# A minibinder for a non-specific serine/threonine protein kinase from leotiomyceta

Target sequence: MIAKIARFEWEIPRIEQETKAYQLLQGSGLAPRFLAHIHEEGRIMGFLLEMIEGRSASIEDLGACEIALKKLHRMGSVHGDVNRYNFLITKDGVKLIDFERLQENAGLEAMSKEMRDLRSGLVDESGRGGGFIFHGDDD

Starting binder sequence: QRLSGLRLIEIHFQELDDNGEIIRRYVADFYDDLEFVIIEDWEILEITIEFKDDNTAEFTIIFRRKKQ

Structure prediction before any mutation:
């Protein structure tokens, strides 16, 4: 499983937003399964997700990422931060992550803009394809 | 035969400072078939697993901030 714990007080609203997104997407197949909250003396400081093995998307994955993003839009939401690192290519399909900017009840223009931005989001990197390296292999 | 194949997982996270002192403690509990844990943007120093019985496992995870 993957744990995400706020490092700083100002990250707590991000944790809350992401928790809501994972709960919204439960059962959709679009995201890792939400497992639990992580607490510090009753205060929610993080969450636990199902660990999914995969790679970051690239331009070759555009079609699959479009299908996943359309499914999110059909549910009424936009991701809010489309970039290649937020699309995991897995044996079970494309999974979305990093929902700190997800917006529910999105309008059609927001959905259309996000879809138009997808191609550039999949190619926008400082390095070459592969996408997991900026500074060392500390993983 | 185990019920559902799931067990109660209790996780105690212990955050260390640069001196090796515990500065914060976190808890989570849930039902799952836990095999492996990664903490995003943190460094795991130690994982201890205690199987209380066939239905319960307790994890103690010692971790710290990743620093350059």
């Amino acid at each position: 499983m993957i744990a995400k714990i706020a490092r700083f007080e100002w990250e707590i609203p991000r944790i809350e937003q992401e928790t809501k997104a994972y709960q919204l997407l439960q059962g959709s197949g679009l995201a890792p399964r939400f497992l639990a909250h992580i607490h510090e003396e009753g205060r929610i400081m993080g969450f636990l997700l199902e660990m999914i093995e995969g790679r970051s998307a690239s331009i070759e994955d555009l079609g699959a990422c479009e299908i996943a993003l359309k499914k999110l839009h059909r549910m009424g939401s936009v991701h809010g931060d489309v970039n290649r690192y937020n699309f995991l290519i897995t044996k079970d399909g494309v999974k979305l992550i990093d929902f700190e900017r997800l917006q529910e009840n999105a309008g059609l223009e927001a959905m259309s803009k996000e879809m138009r931005d997808l191609r550039s989001g999949l190619v926008d990197e400082s390095g070459r394809g592969g996408g997991f390296i900026f500074h060392g292999d500390d993983d | 035969q185990r019920l559902s194949g799931l067990r109660l997982i209790e996780i105690h996270f212990q955050e260390l400072d640069d001196n090796g002192e515990i500065i914060r403690r976190y808890v989570a509990d849930f039902y799952d078939d836990l095999e492996f844990v990664i903490i995003e943007d943190w460094e795991i120093l130690e994982i201890t697993i205690e199987f209380k019985d066939d239905n319960t496992a307790e994890f103690t995870i010692i971790f710290r901030r990743k620093k350059q």

All structures and outcomes here are computed by a predictive model, and none is measured in an experiment.

## Contacts around target Lys4, Ile5 and Ile38

Trial 1 puts glutamine in place of binder Glu40, and the predicted effect is negative relative to the starting design, the first reference. This loop glutamate forms a salt bridge with target Lys4 and a backbone hydrogen bond with target Ala3. With glutamine, the model cannot place the binder reliably. The two side chains are similar in size, so the lost charge is the likely cause.

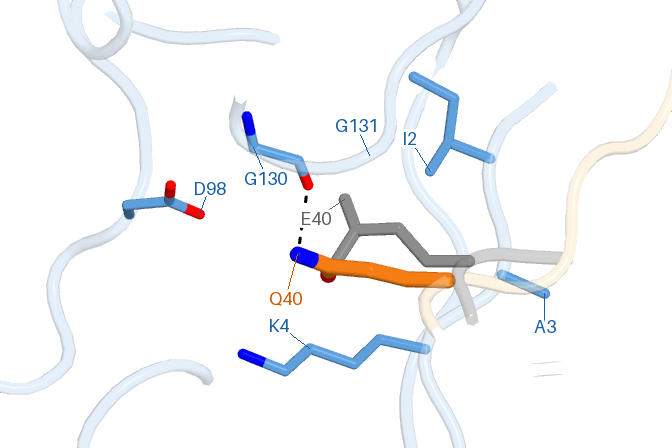
Glutamine in place of binder Glu40 near target Ala3 and Lys4, with the old side chain gray, the new one orange and target residues blue. The close-ups each come from a single predicted structure, whose polar contacts are dashed; the discussion ignores those that don't recur across predictions.

In trial 2, asparagine in place of binder Arg24 and glutamine in place of Phe63 are strongly disfavored by the calculation. In the reference, Arg24 on strand 2 pairs with target Glu40, while Phe63 on strand 5 rests against target Ile5. The variant has no dependable binding mode. Losing either the charge pair or the hydrophobic contact could account for this.

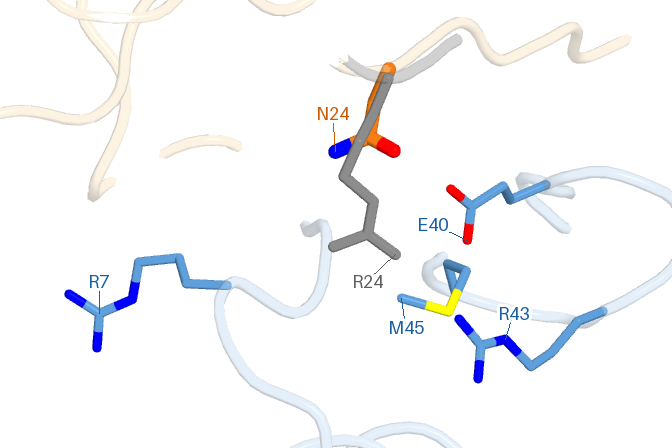
Asparagine in place of binder Arg24, laid onto the reference pose, with target Arg7, Glu40, Arg43 and Met45.

Leucine in place of binder Tyr26, in trial 3, is predicted to be advantageous. The strand 2 tyrosine lies against target Ile5, Ile38, Glu40 and Met45, and leucine keeps these contacts except for Ile5. Binder Arg24 also trades its salt bridge for a hydrogen bond to the backbone of target Ala6. A smaller aliphatic side chain may fit this mostly nonpolar patch more comfortably. The variant becomes the reference.

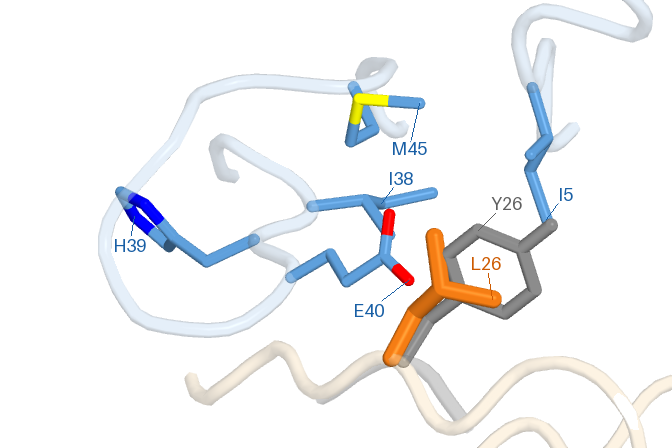
Leucine in place of binder Tyr26, with target Ile5, Ile38, His39, Glu40 and Met45.

Trial 4 introduces leucine in place of binder Ala28, which makes the design much less likely to bind, by the model. The alanine methyl group on strand 2 sits against target Ile38. Although leucine is also hydrophobic, it leaves the arrangement of the complex uncertain, which suggests there is little room here.

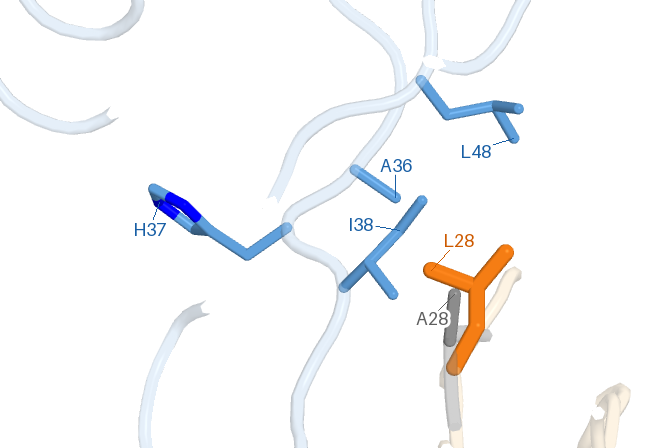
Leucine in place of binder Ala28, with target Ala36, His37, Ile38 and Leu48.

Arginine in place of binder Phe63, the swap in trial 5, is expected to hurt badly. The ring covers target Ile5 in the reference, and no trustworthy complex emerges without it. A charged side chain is probably a poor partner for isoleucine. The polar glutamine of trial 2 fits the same reading.

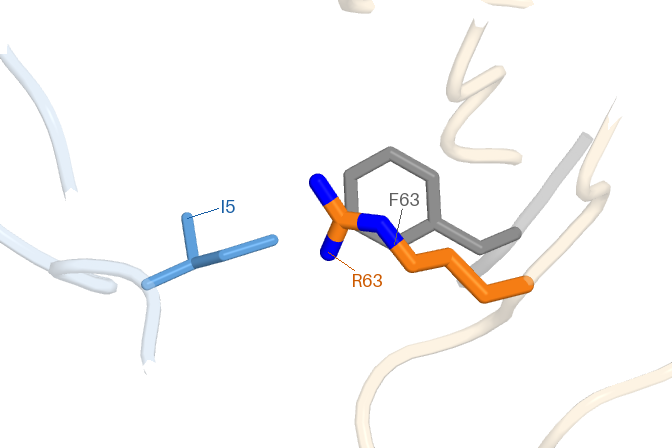
Arginine in place of binder Phe63, with target Ile5.

Trial 6 combines aspartate in place of binder Phe30 with glutamate in place of Ile39, and the predicted effect is strongly negative. Phe30 on strand 2 nestles among target Met1, Leu35, Ala36 and Leu48, and Ile39 on strand 3 meets target Ala3 and Ile5. The model finds no convincing placement for the variant. Burying carboxylates against these nonpolar residues would be costly, though the trial does not separate the two swaps.

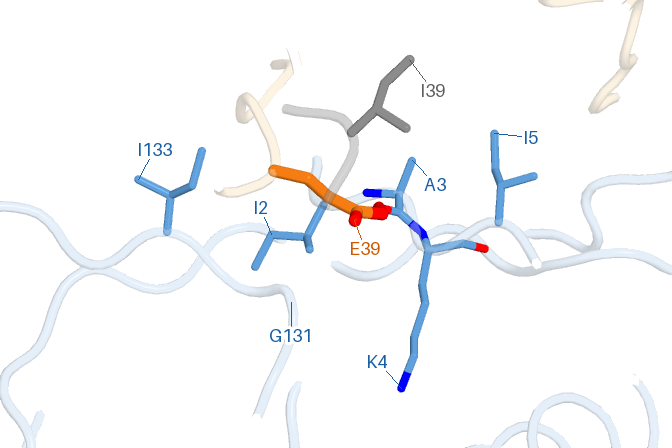
Glutamate in place of binder Ile39, with target Ile2, Ala3, Lys4 and Ile5.

In trial 7, glutamate in place of binder Arg24 is predicted to be very damaging. The arginine donates a hydrogen bond to the backbone of target Ala6 and lies along target Glu40. After the swap, the binder's position is unresolved. Glutamate cannot donate that bond and brings negative charge close to an acidic residue, so both effects may contribute.

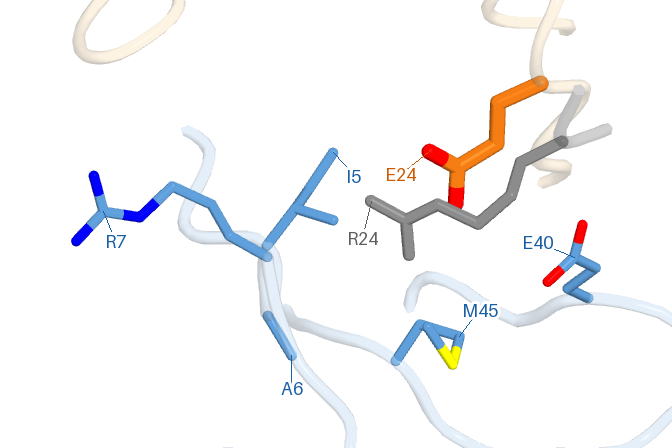
Glutamate in place of binder Arg24, with target Ile5, Ala6, Arg7, Glu40 and Met45.

## The edge beside target Met1 and Met51

With aspartate in place of binder Phe36 and glutamate in place of Ile38, the trial 8 design is much more likely to bind, by the model. Loop position 36 keeps its backbone hydrogen bond to target Met1 but loses contact with target Met51. Position 38, on strand 3, keeps its backbone bonds to target Met1 and Ala3 and still touches Met51, though no longer target His135.

Elsewhere, binder Arg24 regains its salt bridge and Leu26 loses contact with target Met45. Binder Arg65 gives up a hydrogen bond to the backbone of target Arg7 and its contact with target Phe8, and now lies against Arg7 despite their like charges.

Because the strand pairing uses main-chain atoms, it can survive a change of side chain. The two positions may be exposed enough to suit polar residues, but the contacts do not explain so large a gain, and neither swap is tested alone. Both are carried into the new reference.

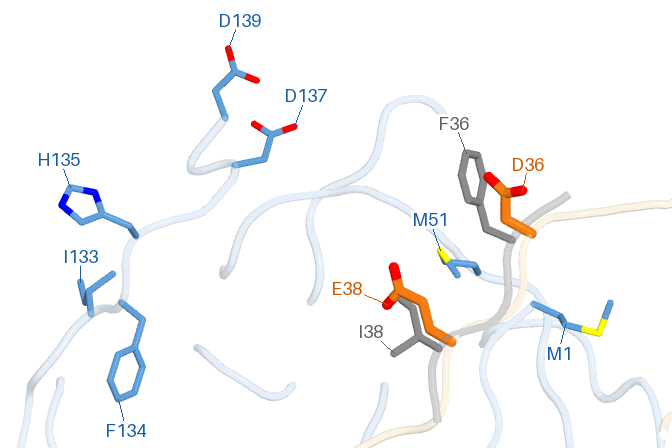
Glutamate in place of binder Ile38 and aspartate in place of Phe36, with target Met1, Met51, Ile133, Phe134 and His135.

## The sheet face over target Ala3, Ile5 and Ile38

Trial 9 tests leucine in place of binder Ala28 on this reference, and the calculation strongly disfavors it. Alanine still contacts target Ile38, and leucine again leaves the model unsure where the binder sits. The apparent size limit persists with the new residues at binder positions 36 and 38.

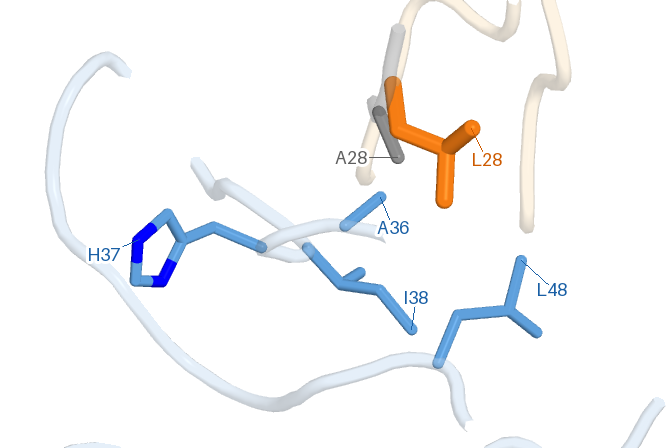
Leucine in place of binder Ala28, with target Ala36, His37, Ile38 and Leu48.

In trial 10, aspartate in place of binder Glu15 and glutamine in place of Ala28 are together expected to hurt severely. Glu15, on strand 1, has no lasting contact with the target, whereas Ala28 abuts target Ile38. The variant yields no reliable complex. Glutamine is the likelier cause, although it is not isolated: like leucine, it is much larger than alanine.

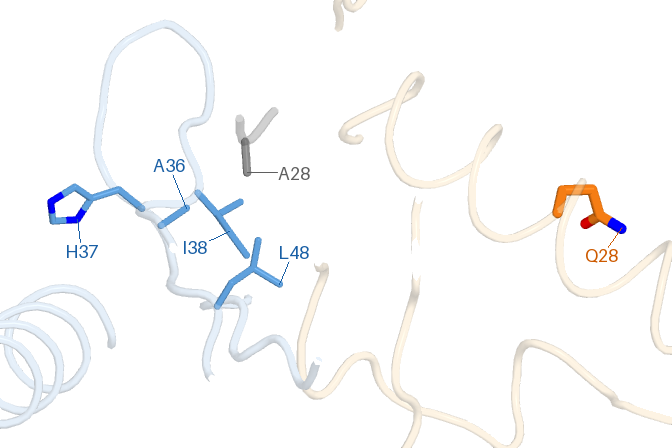
Glutamine in place of binder Ala28, laid onto the reference pose, with target Ala36, His37, Ile38 and Leu48.

For lysine in place of binder Phe13 and tryptophan in place of Arg65, in trial 11, the predicted effect is sharply negative. Phe13 on strand 1 spans target Ala3, Ile5 and Ile38, while Arg65 lies in a loop beside target Arg7. The model no longer settles on a binding mode. A charge in that hydrophobic cluster is a plausible cause, but the bulky tryptophan may share the responsibility.

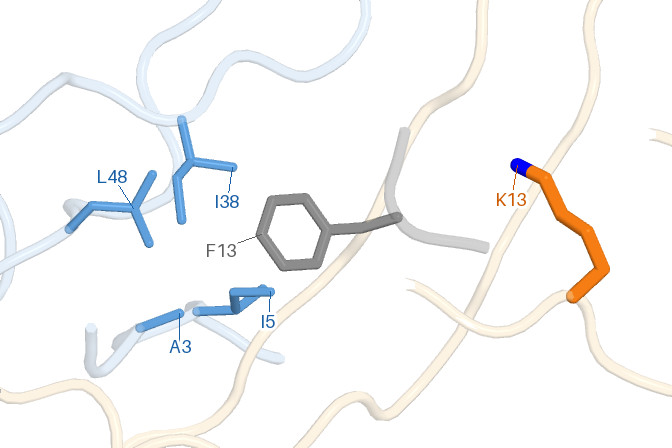
Lysine in place of binder Phe13, laid onto the reference pose, with target Ala3, Ile5, Ile38 and Leu48.

Trial 12 has only valine in place of binder Phe13, and this is predicted to be highly damaging. The ring's contacts with target Ala3, Ile5 and Ile38 give way to a complex too uncertain to interpret. Nonpolar character alone thus appears insufficient. The site probably needs a broad hydrophobic surface, which neither valine nor lysine supplies.

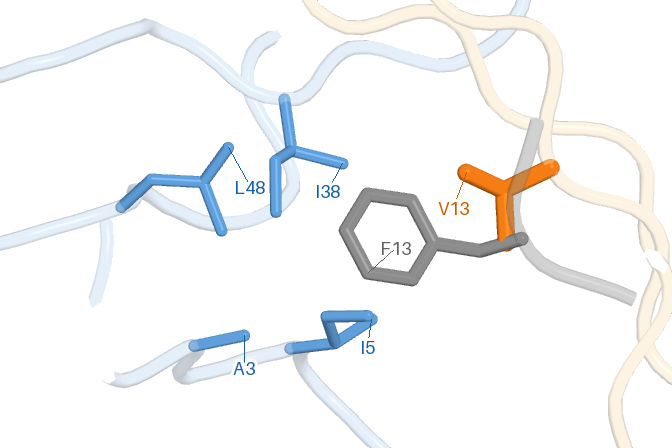
Valine in place of binder Phe13, with target Ala3, Ile5, Ile38 and Leu48.

## The rim and outlying positions

Tyrosine in place of binder Arg7, in trial 13, is favored by the calculation. Neither residue makes a persistent target contact from this strand 1 position. Elsewhere, binder Leu26 recovers its contact with target Met45 and Arg65 its contact with target Phe8, while Arg24 loses its salt bridge. The benefit seems indirect, perhaps reflecting tyrosine's preference for β-strands. This design becomes the reference.

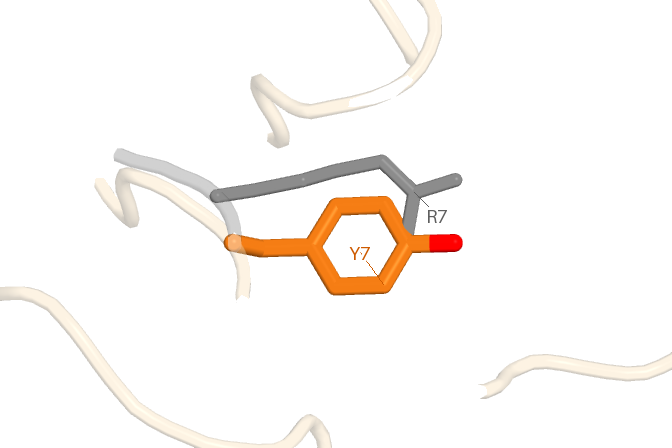
Tyrosine in place of binder Arg7, with no target residue close enough to be drawn.

Trial 14 pairs serine in place of binder Arg24 with arginine in place of Glu38, leaving the design far less likely to bind, by the model. In the reference, Arg24 reaches target Ala6 and Glu40, and binder Glu38 pairs with the backbone of target Met1 and Ala3. The variant cannot be positioned with confidence. Serine, like the earlier asparagine and glutamate, lacks arginine's reach and positive charge, but the charge reversal at position 38 may also matter.

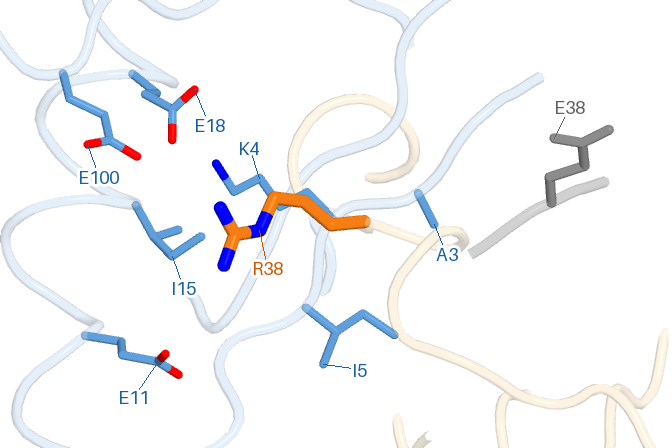
Arginine in place of binder Glu38, laid onto the reference pose, with target Ala3, Lys4, Ile5, Glu11 and Glu100.

In trial 15, serine in place of binder Asp53 is predicted to be tolerated, with essentially no change. This strand 4 position makes no steady target contact with either side chain, which probably explains the indifference. The reference keeps aspartate.

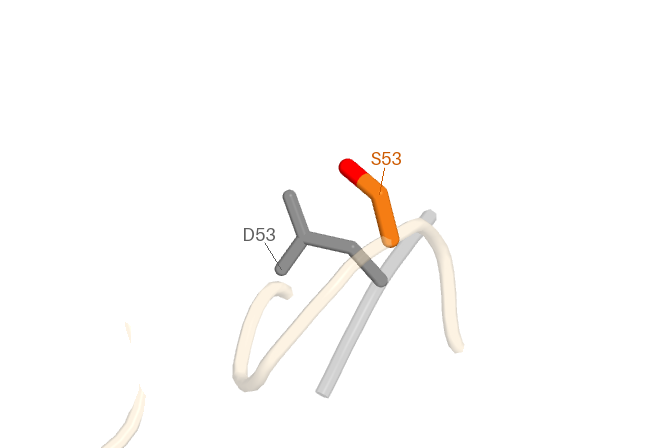
Serine in place of binder Asp53, with no target residue close enough to be drawn.

Glutamate in place of binder Asp29 and phenylalanine in place of Leu34, in trial 16, are expected to hurt. Position 29 on strand 2 only grazes target Ala36 before and after, and loop position 34 has no consistent target contact in either design. Binder Arg24 regains its salt bridge while Leu26 loses target Met45. These small shifts do not clearly explain the decline, and neither swap is kept.

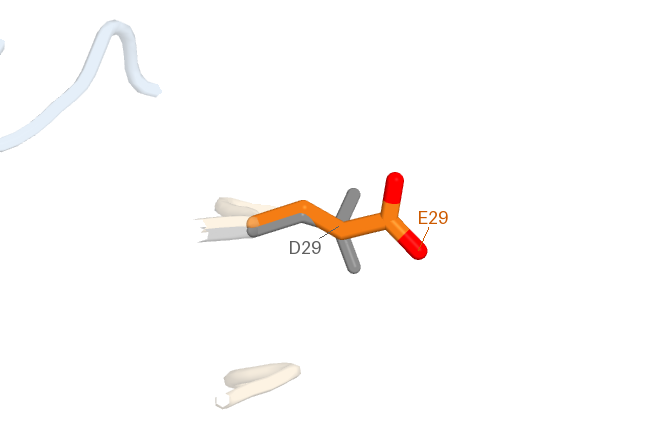
Glutamate in place of binder Asp29, with no target residue close enough to be drawn.

Trial 17 combines glutamate in place of binder Asp29 with isoleucine in place of Thr48, and the predicted effect is neutral. Position 29 still just brushes target Ala36, and position 48 on strand 4 has no lasting target contact. Binder Arg24 and Leu26 shift as in trial 16, so those shifts alone seem not to explain that decline. Phenylalanine at binder position 34 is the likelier cause, although it is never tested by itself. The reference is unchanged.

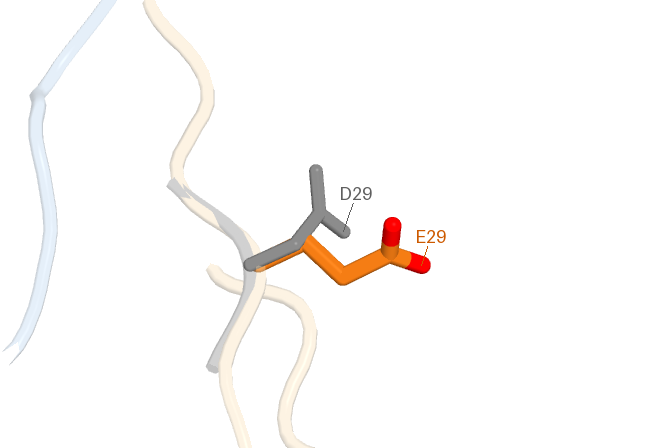
Glutamate in place of binder Asp29, with no target residue close enough to be drawn.

## The complex as a whole

The best design is that of trial 13, which carries Tyr7, Leu26, Asp36 and Glu38. It has a confidently modelled interface and is much more likely to bind than the starting design, by the model.

Final binder sequence: QRLSGLYLIEIHFQELDDNGEIIRRLVADFYDDLEDVEIEDWEILEITIEFKDDNTAEFTIIFRRKKQ

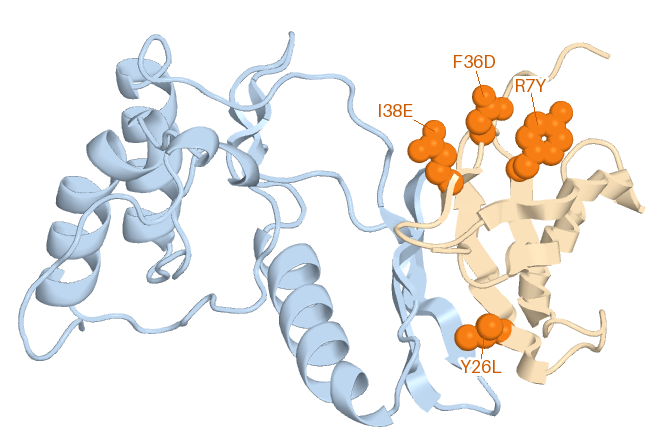
The whole final complex, with the target pale blue, the binder pale orange and side chains that differ from the start as orange spheres.

The predictions favor a binder that pairs its backbone with the target's strands and covers the nonpolar surface between them. Binder positions 36, 38 and 40 hydrogen-bond to target Met1 and Ala3, and binder Val27 to target His39. Acidic residues at binder positions 36 and 38 are favored as a pair.

In the hydrophobic center, the predictions favor large aromatic side chains at binder positions 13 and 63, leucine over tyrosine at 26, and a residue as small as alanine at 28. Binder Phe30 and Ile39 complete this surface and appear best kept nonpolar, though they are only tested together.

At the rim, the calculation favors binder Glu40 opposite target Lys4, and binder Arg24 beside target Ala6 and Glu40. Away from the contact surface, it prefers tyrosine to arginine at binder position 7. The changes it argues against are adding charge to the hydrophobic center, shrinking binder Phe13, enlarging Ala28, and removing or reversing the charges of binder Glu40 and Arg24.